Scientist: The target is an ArsR family transcriptional regulator from Rhodobacterales, possibly a single domain of it, and the binder is an 82-residue minibinder.

Target sequence: MKENAAQAAAFLKVLAHEGRLMILCHLGAGERSVGELEALLDMRQAAVSQMLARLREEGFVKTRRDGKTIYYALNDGKAAHVIELLYSLFCEPDH

Starting binder sequence: SEAARKQKKAIIAAIKVSATLISLARERIRKLAGSASEKTLRKLRAGLAVLEQEHRFLVQGYRELPKDIEVDDEDALAEFLQ

Computed backbone of the complex, before any changes:
């Protein structure tokens, strides 16, 4: 239906962005705070935070609080499956 | 309307992206089939299945759009439909 196509387009548009893909690749290896992602990506907090907000809005990531720190992880479901595939294509798993 | 054109352009762009990723994913899985564990292959195939379903949604949505909405770059889609 038309709504399903719009949702699919939004899903794929999120993946068509280098910064967001890099975040997803790092989150595939384990949950990360914004500070950890800033360091891993060598990017400013505002840029990382904006990308994480977009990823959360579209259902790619979830959050967990530990005191003052918020950790991001890949959401379960279709996003995780696609990200594992993208890992194999573009982001070699460690080991 | 402008909203309808914007939606059609977004669907077209997404079809091109999903088709490209599906092609890459199929080739990657083919190359790994002789060496990767069955657990790894199942995970990769699950990701491919998600992309294939999203692609099917996009193609169906494209076919349901009014035919009289014109956008640039539409001619390049024929190979990516289905």
């Amino acid at each position: 239906m038309k709504e399903n196509a719009a949702q699919a387009a939004a899903f794929l548009k999120v993946l068509a962005h280098e910064g967001r893909l890099m975040i997803l690749c790092h989150l595939g290896a384990g949950e990360r705070s914004v500070g950890e992602l800033e360091a891993l990506l060598d990017m400013r907090q505002a840029a990382v935070s904006q990308m994480l907000a977009r990823l959360r809005e579209e259902g790619f990531v979830k959050t967990r609080r530990d005191g003052k720190t918020i950790y991001y992880a890949l959401n379960d479901g279709k996003a995780a499956h696609v990200i594992e595939l993208l890992y194999s294509l573009f982001c070699e798993p460690d080991h | 309307s402008e909203a309808a054109r914007k939606q059609k352009k977004a669907i077209i762009a997404a079809i091109k992206v999903s088709a490209t990723l599906i092609s890459l994913a199929r080739e990657r899985i083919r190359k790994l089939a002789g060496s990767a564990s069955e657990k790894t292959l199942r995970k990769l195939r699950a990701g491919l299945a998600v992309l294939e379903q999203e692609h099917r949604f996009l193609v169906q949505g494209y076919r349901e759009l009014p035919k009289d909405i014109e956008v640039d770059d539409e001619d390049a889609l024929a190979e990516f439909l289905q």

Where do the two meet?

Colleague: Two binder helices lie against a largely helical, nonpolar site. It combines target residues near the N-terminus, including A8, A9, F11 and L12, with a stretch running from K78 to F90. All structures and effects here are computed predictions, and binding has not been measured.

Scientist: Take the best design so far as the parent sequence for each mutant. What happens with Q7Y and G47N together in the binder?

Colleague: Q7, in helix 1, grazes target K2 and A6, while G47, in helix 2, lightly touches target H81, V82 and L85. The mutant ranks far worse and is dropped. It cannot be placed reliably on the target, so its contacts are unknown. Asparagine may not fit where glycine sits so near the target, but either mutation could be responsible.

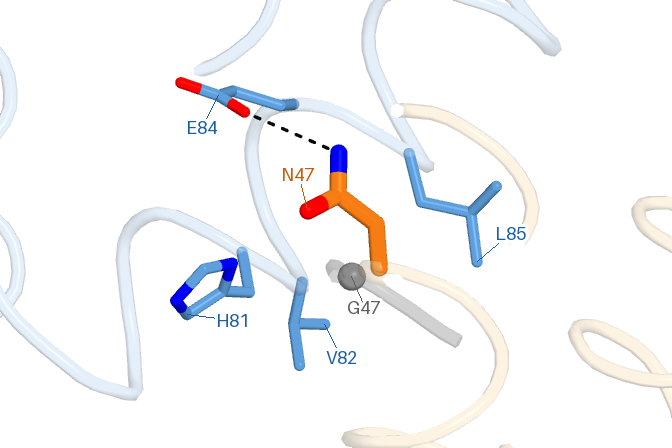
G47N, with the old residue in gray, the new side chain in orange, and target H81, V82, E84 and L85 in blue. Here and below, any dashes link polar atoms that lie close in one sampled model; the text goes by what most predictions agree on, which may be fewer bonds.

Scientist: What about E74D?

Colleague: E74 sits in a binder loop and has no lasting contact with the target. The mutation is predicted to be neutral and is not kept. D74 also stays off the interface, which probably explains why a shorter acid matters little. Elsewhere, binder V17 picks up a contact with target L12, to no evident benefit.

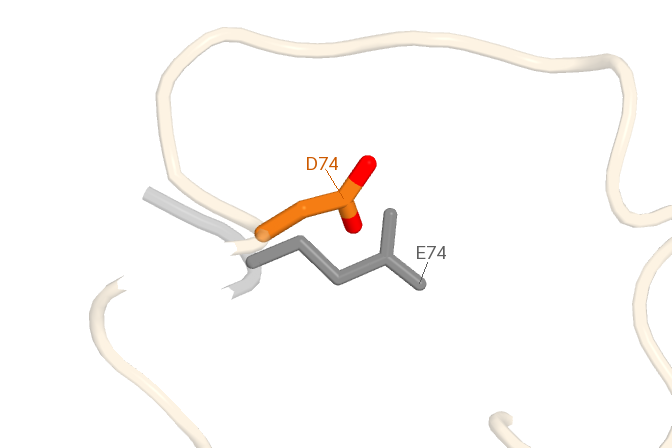
E74D, with no target residue near enough to be shown.

Scientist: How do S18V and L24Y fare as a pair?

Colleague: Both are in helix 1, where S18 rests against target L12, and L24 against target L89 and F90. Predicted binding is reduced, so the parent sequence stays. V18 still meets L12, but Y24 keeps only L89, and binder E54 loses target F11. The larger, more polar tyrosine may suit this greasy patch less than leucine, though its effect cannot be separated from the valine's.

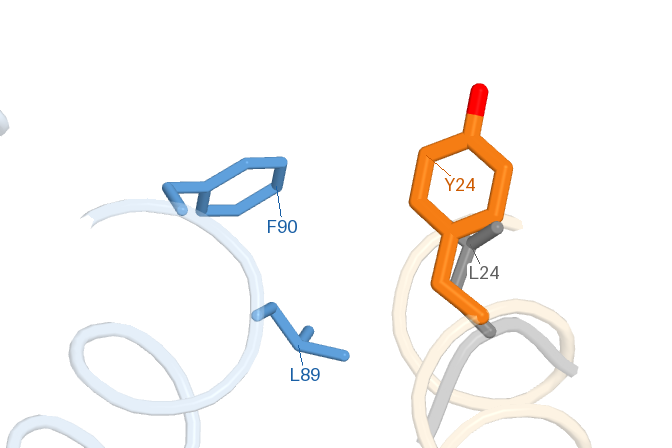
L24Y beside target L89 and F90.

Scientist: And R28H?

Colleague: R28, in helix 1, hydrogen-bonds to both the backbone and side chain of target S88 and lies against L89. This mutant ranks better and becomes the parent sequence. H28 preserves those interactions and also packs against S88. A compact ring plausibly supplies the same hydrogen bonding with a closer fit and less flexibility than arginine.

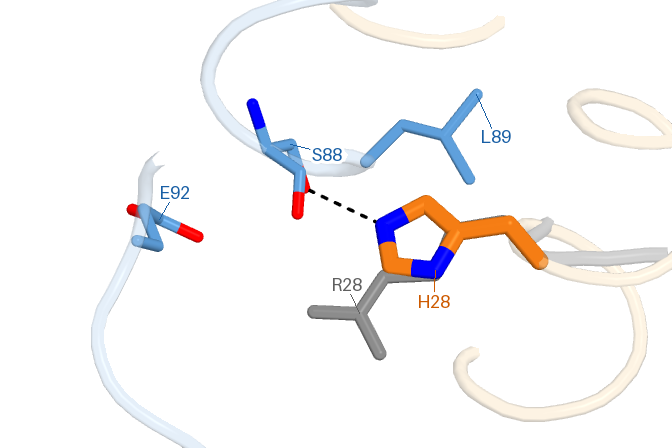
R28H with target S88, L89 and E92.

Scientist: What does E54L do?

Colleague: E54, in helix 2, touches target A8 and F11 and forms a salt bridge with target K78. The result is a predicted loss, so glutamate stays. L54 retains A8 and F11 but has no charge to pair with the lysine. Binder A14 and S18 also lose target L12, and binder L24 loses target F90, suggesting that the salt bridge helps seat the whole binder.

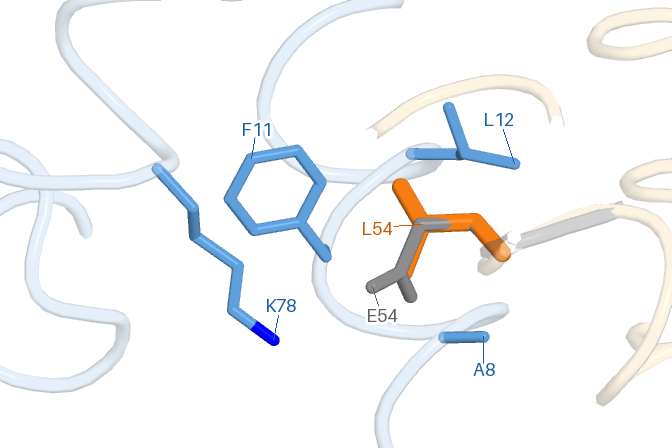
E54L among target A8, F11, L12 and K78.

Scientist: How about A10L?

Colleague: A10, in helix 1, only brushes target A9. The mutation is predicted to be strongly deleterious and is discarded. L10 reaches target A9 and K13, and binder I29 gains target L85, but binder A14 and S18 come off target L12, and binder L24 off target F90. The extra bulk may lever helix 1 out of position, trading central contacts for less useful ones.

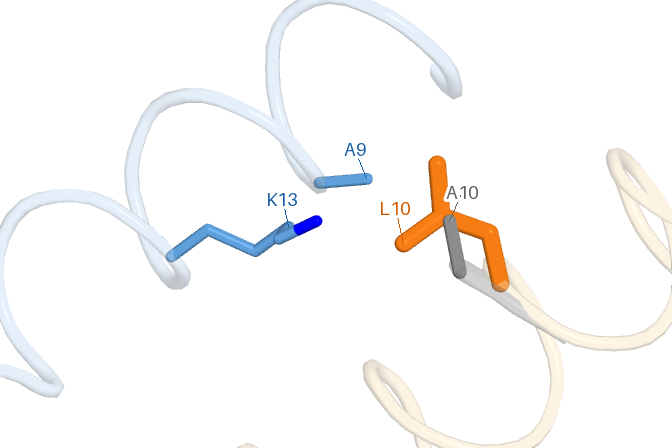
A10L next to target A9 and K13.

Scientist: What is predicted for K43M?

Colleague: K43, in helix 2, has only a glancing contact with target E84. Predicted binding is essentially unchanged, and the parent sequence is retained. M43 does lie against E84, but a nonpolar side chain probably gains little from an acidic partner.

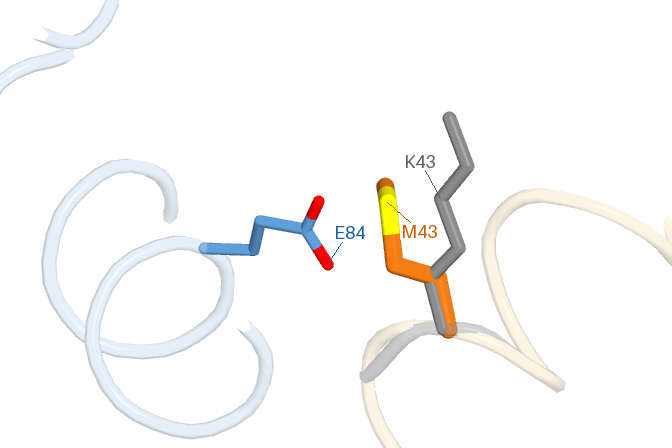
K43M near target E84.

Scientist: And L32H?

Colleague: L32, in helix 1, just reaches target S88. The mutant ranks about the same and is not carried forward. H32 makes no consistent contact with the target, and the leucine's light touch was apparently worth little.

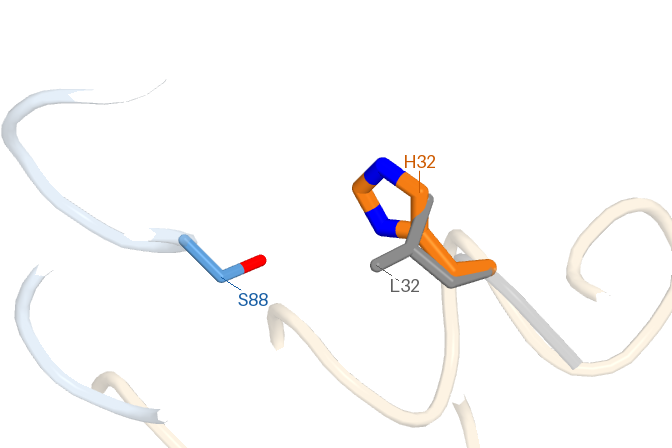
L32H alongside target S88.

Scientist: What comes of Q60F?

Colleague: Q60, in helix 2, rests on target M1. The prediction is neutral, so glutamine remains. F60 touches the same methionine and nothing more. M1 lies in a loop at the very tip of the target chain, which may be too mobile to reward an aromatic ring.

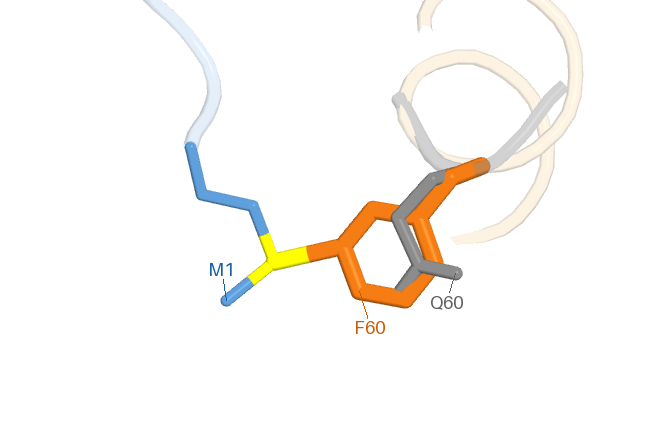
Q60F with target M1.

Scientist: How does L32I compare with the parent sequence?

Colleague: This replaces the same helix 1 leucine that skims target S88. There is no clear predicted gain or loss, and leucine stays. I32 has no stable target contact, although binder V17 now meets target A16 and binder L44 meets target S88. With histidine and isoleucine both tolerated, position 32 seems to contribute little to the interface.

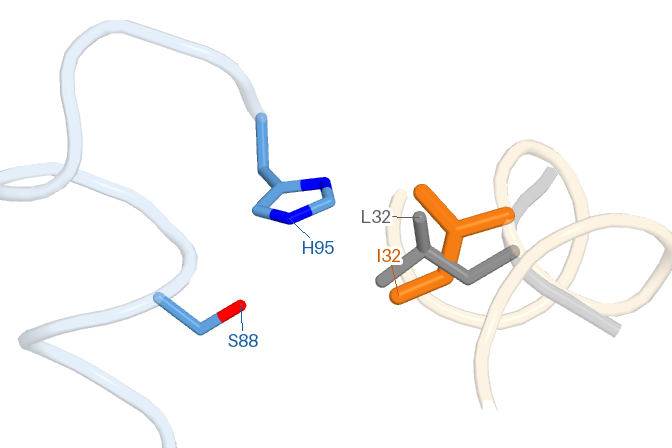
L32I with target S88 and H95.

Scientist: What about E54F?

Colleague: The helix 2 glutamate again starts out against target A8 and F11, paired with K78. The mutant ranks worse and is set aside. Like leucine, F54 keeps A8 and F11 but gives up the salt bridge, and the same helix 1 contacts with target L12 and F90 disappear. Two differently shaped nonpolar residues giving the same pattern points to the missing charge as the likely cause.

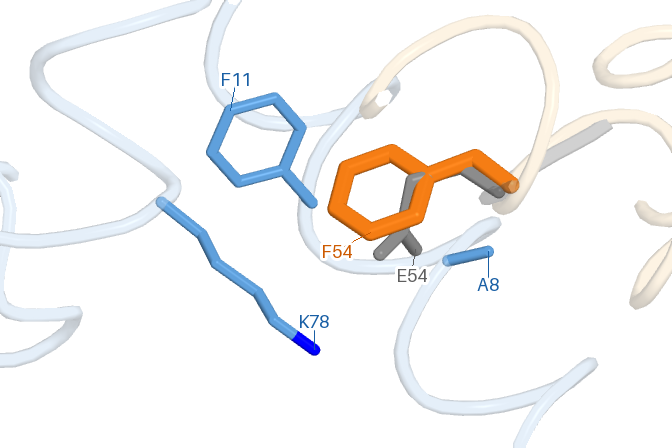
E54F beside target A8, F11 and K78.

Scientist: What happens when V50S is combined with F57K?

Colleague: Both are in helix 2. V50 nestles among target K78, H81 and V82, and F57 lies on target N4. The predicted loss is large, and neither mutation is kept. S50 retains only a faint contact with V82, while K57 touches target N4 and A8. Losing the valine's nonpolar packing is a plausible cause, but replacing an aromatic ring with a charge could also contribute.

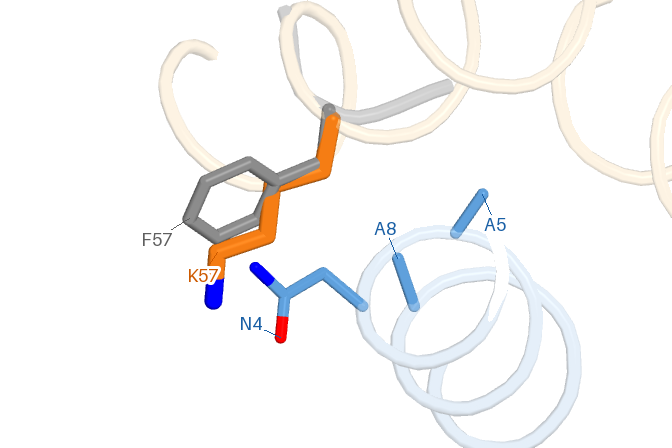
F57K near target N4, A5 and A8.

Scientist: And A46L with L51F?

Colleague: In helix 2 of the parent sequence, A46 contacts target H81 and L51 contacts target V82. Predicted binding is greatly reduced, so the pair is dropped. L46 still meets H81, and F51 spreads across target L12, L15, V82, L85 and L86. Meanwhile binder A14, L24 and V50 lose target L12, F90 and H81, respectively. The ring may act as a wedge, gaining neighbors while displacing the surrounding interface, although A46L could share the blame.

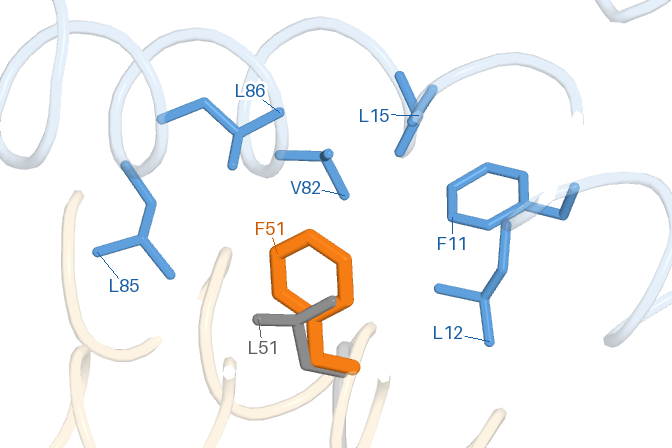
L51F among target F11, L12, L15, V82, L85 and L86.

Scientist: What does L21F do?

Colleague: L21, in helix 1, sits against target L86 and F90. The mutation is predicted to be beneficial and joins H28 in the parent sequence. F21 holds both contacts and extends to target L12 and L15, bridging the two segments of the site. Binder V17 gains target A16, while binder V50 loses target H81. From this position, the ring seems to fill nonpolar space that leucine leaves open, with little disturbance around it.

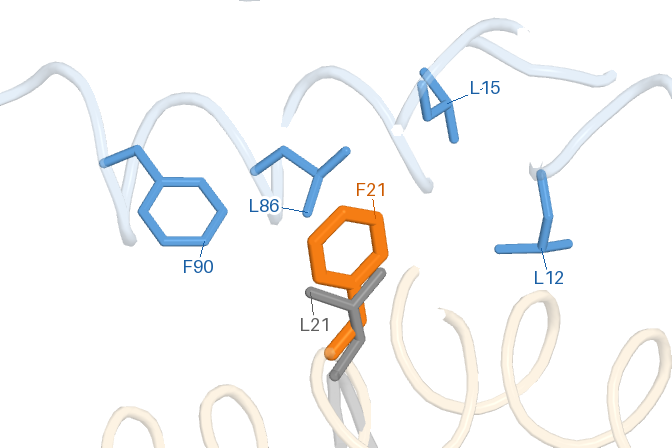
L21F with target L12, L15, L86 and F90.

Scientist: How about S18A together with A46R?

Colleague: S18, in helix 1, touches target L12, and A46, in helix 2, touches target H81. Predicted binding is improved, and both mutations enter the parent sequence. A18 and R46 keep the same partners, and binder V50 regains H81. Alanine favors a helix and may suit a leucine neighbor better than serine does, while arginine offers the histidine a longer surface. The contacts change too little to settle the reason, and neither mutation appears alone.

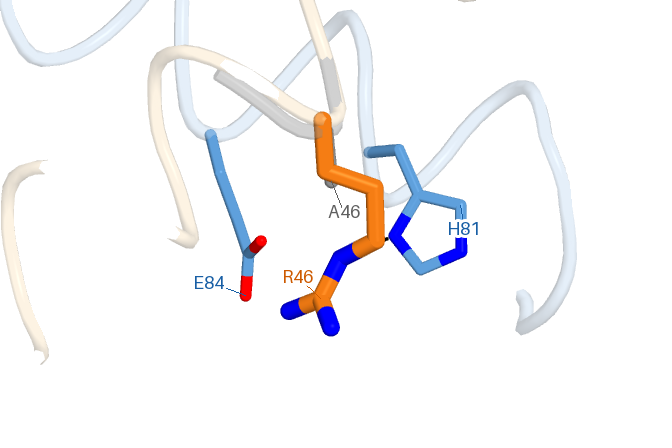
A46R next to target H81 and E84.

Scientist: And V50I?

Colleague: V50, in helix 2, lies against target K78, H81 and V82. The mutant ranks about level with the parent sequence, so valine is retained. I50 meets the same residues, which suggests that its extra carbon fits but adds nothing useful.

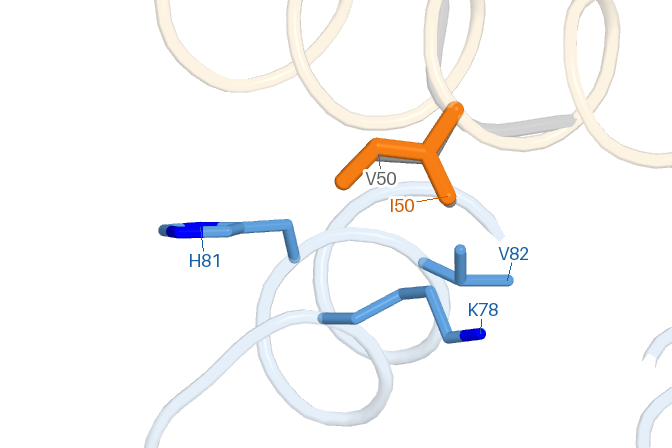
V50I among target K78, H81 and V82.

Scientist: Which design is best overall?

Colleague: The one carrying S18A, L21F, R28H and A46R. It ranks far better than the starting binder, and its interface is predicted with confidence.

Final binder sequence: SEAARKQKKAIIAAIKVAATFISLAREHIRKLAGSASEKTLRKLRRGLAVLEQEHRFLVQGYRELPKDIEVDDEDALAEFLQ

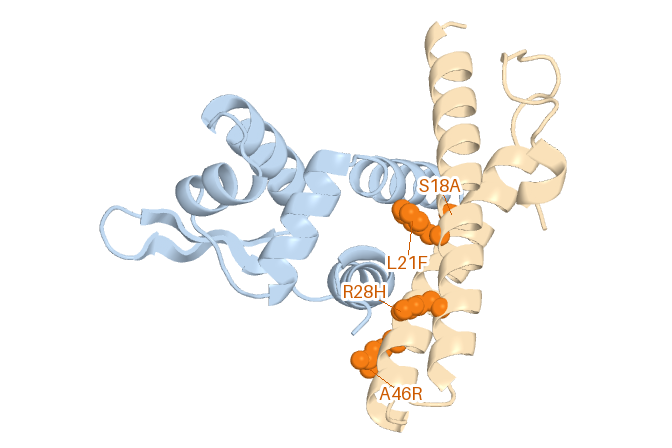
The whole final complex, with the target in pale blue, the binder in pale orange, and the side chains of S18A, L21F, R28H and A46R as orange spheres.

Scientist: So what does this target want from a binder?

Colleague: The predictions favor a closely fitted nonpolar core. On helix 1, that means an aromatic ring at position 21 spanning target L12, L15, L86 and F90, a leucine at 24 against target L89 and F90, and small residues at 14, 18 and 25. On helix 2, valine or isoleucine suits position 50, and leucines at 44, 51 and 58 cover target L85, V82 and the patch around A8.

They also favor specific polar partners around that core: glutamate at binder position 54 to pair with target K78, and histidine at 28 to hydrogen-bond with target S88. Arginine at 46, against target H81, is favored in combination with alanine at 18.

The predictions argue against a nonpolar replacement for binder E54 and against added bulk at position 10. Less certainly, since these mutations come in pairs, they disfavor larger residues at 47 and 51, tyrosine at 24 and serine at 50. The substitutions at 32, 43, 60 and 74 make little difference. Extra contacts appear to improve predicted binding only when the existing packing and polar pairings largely survive.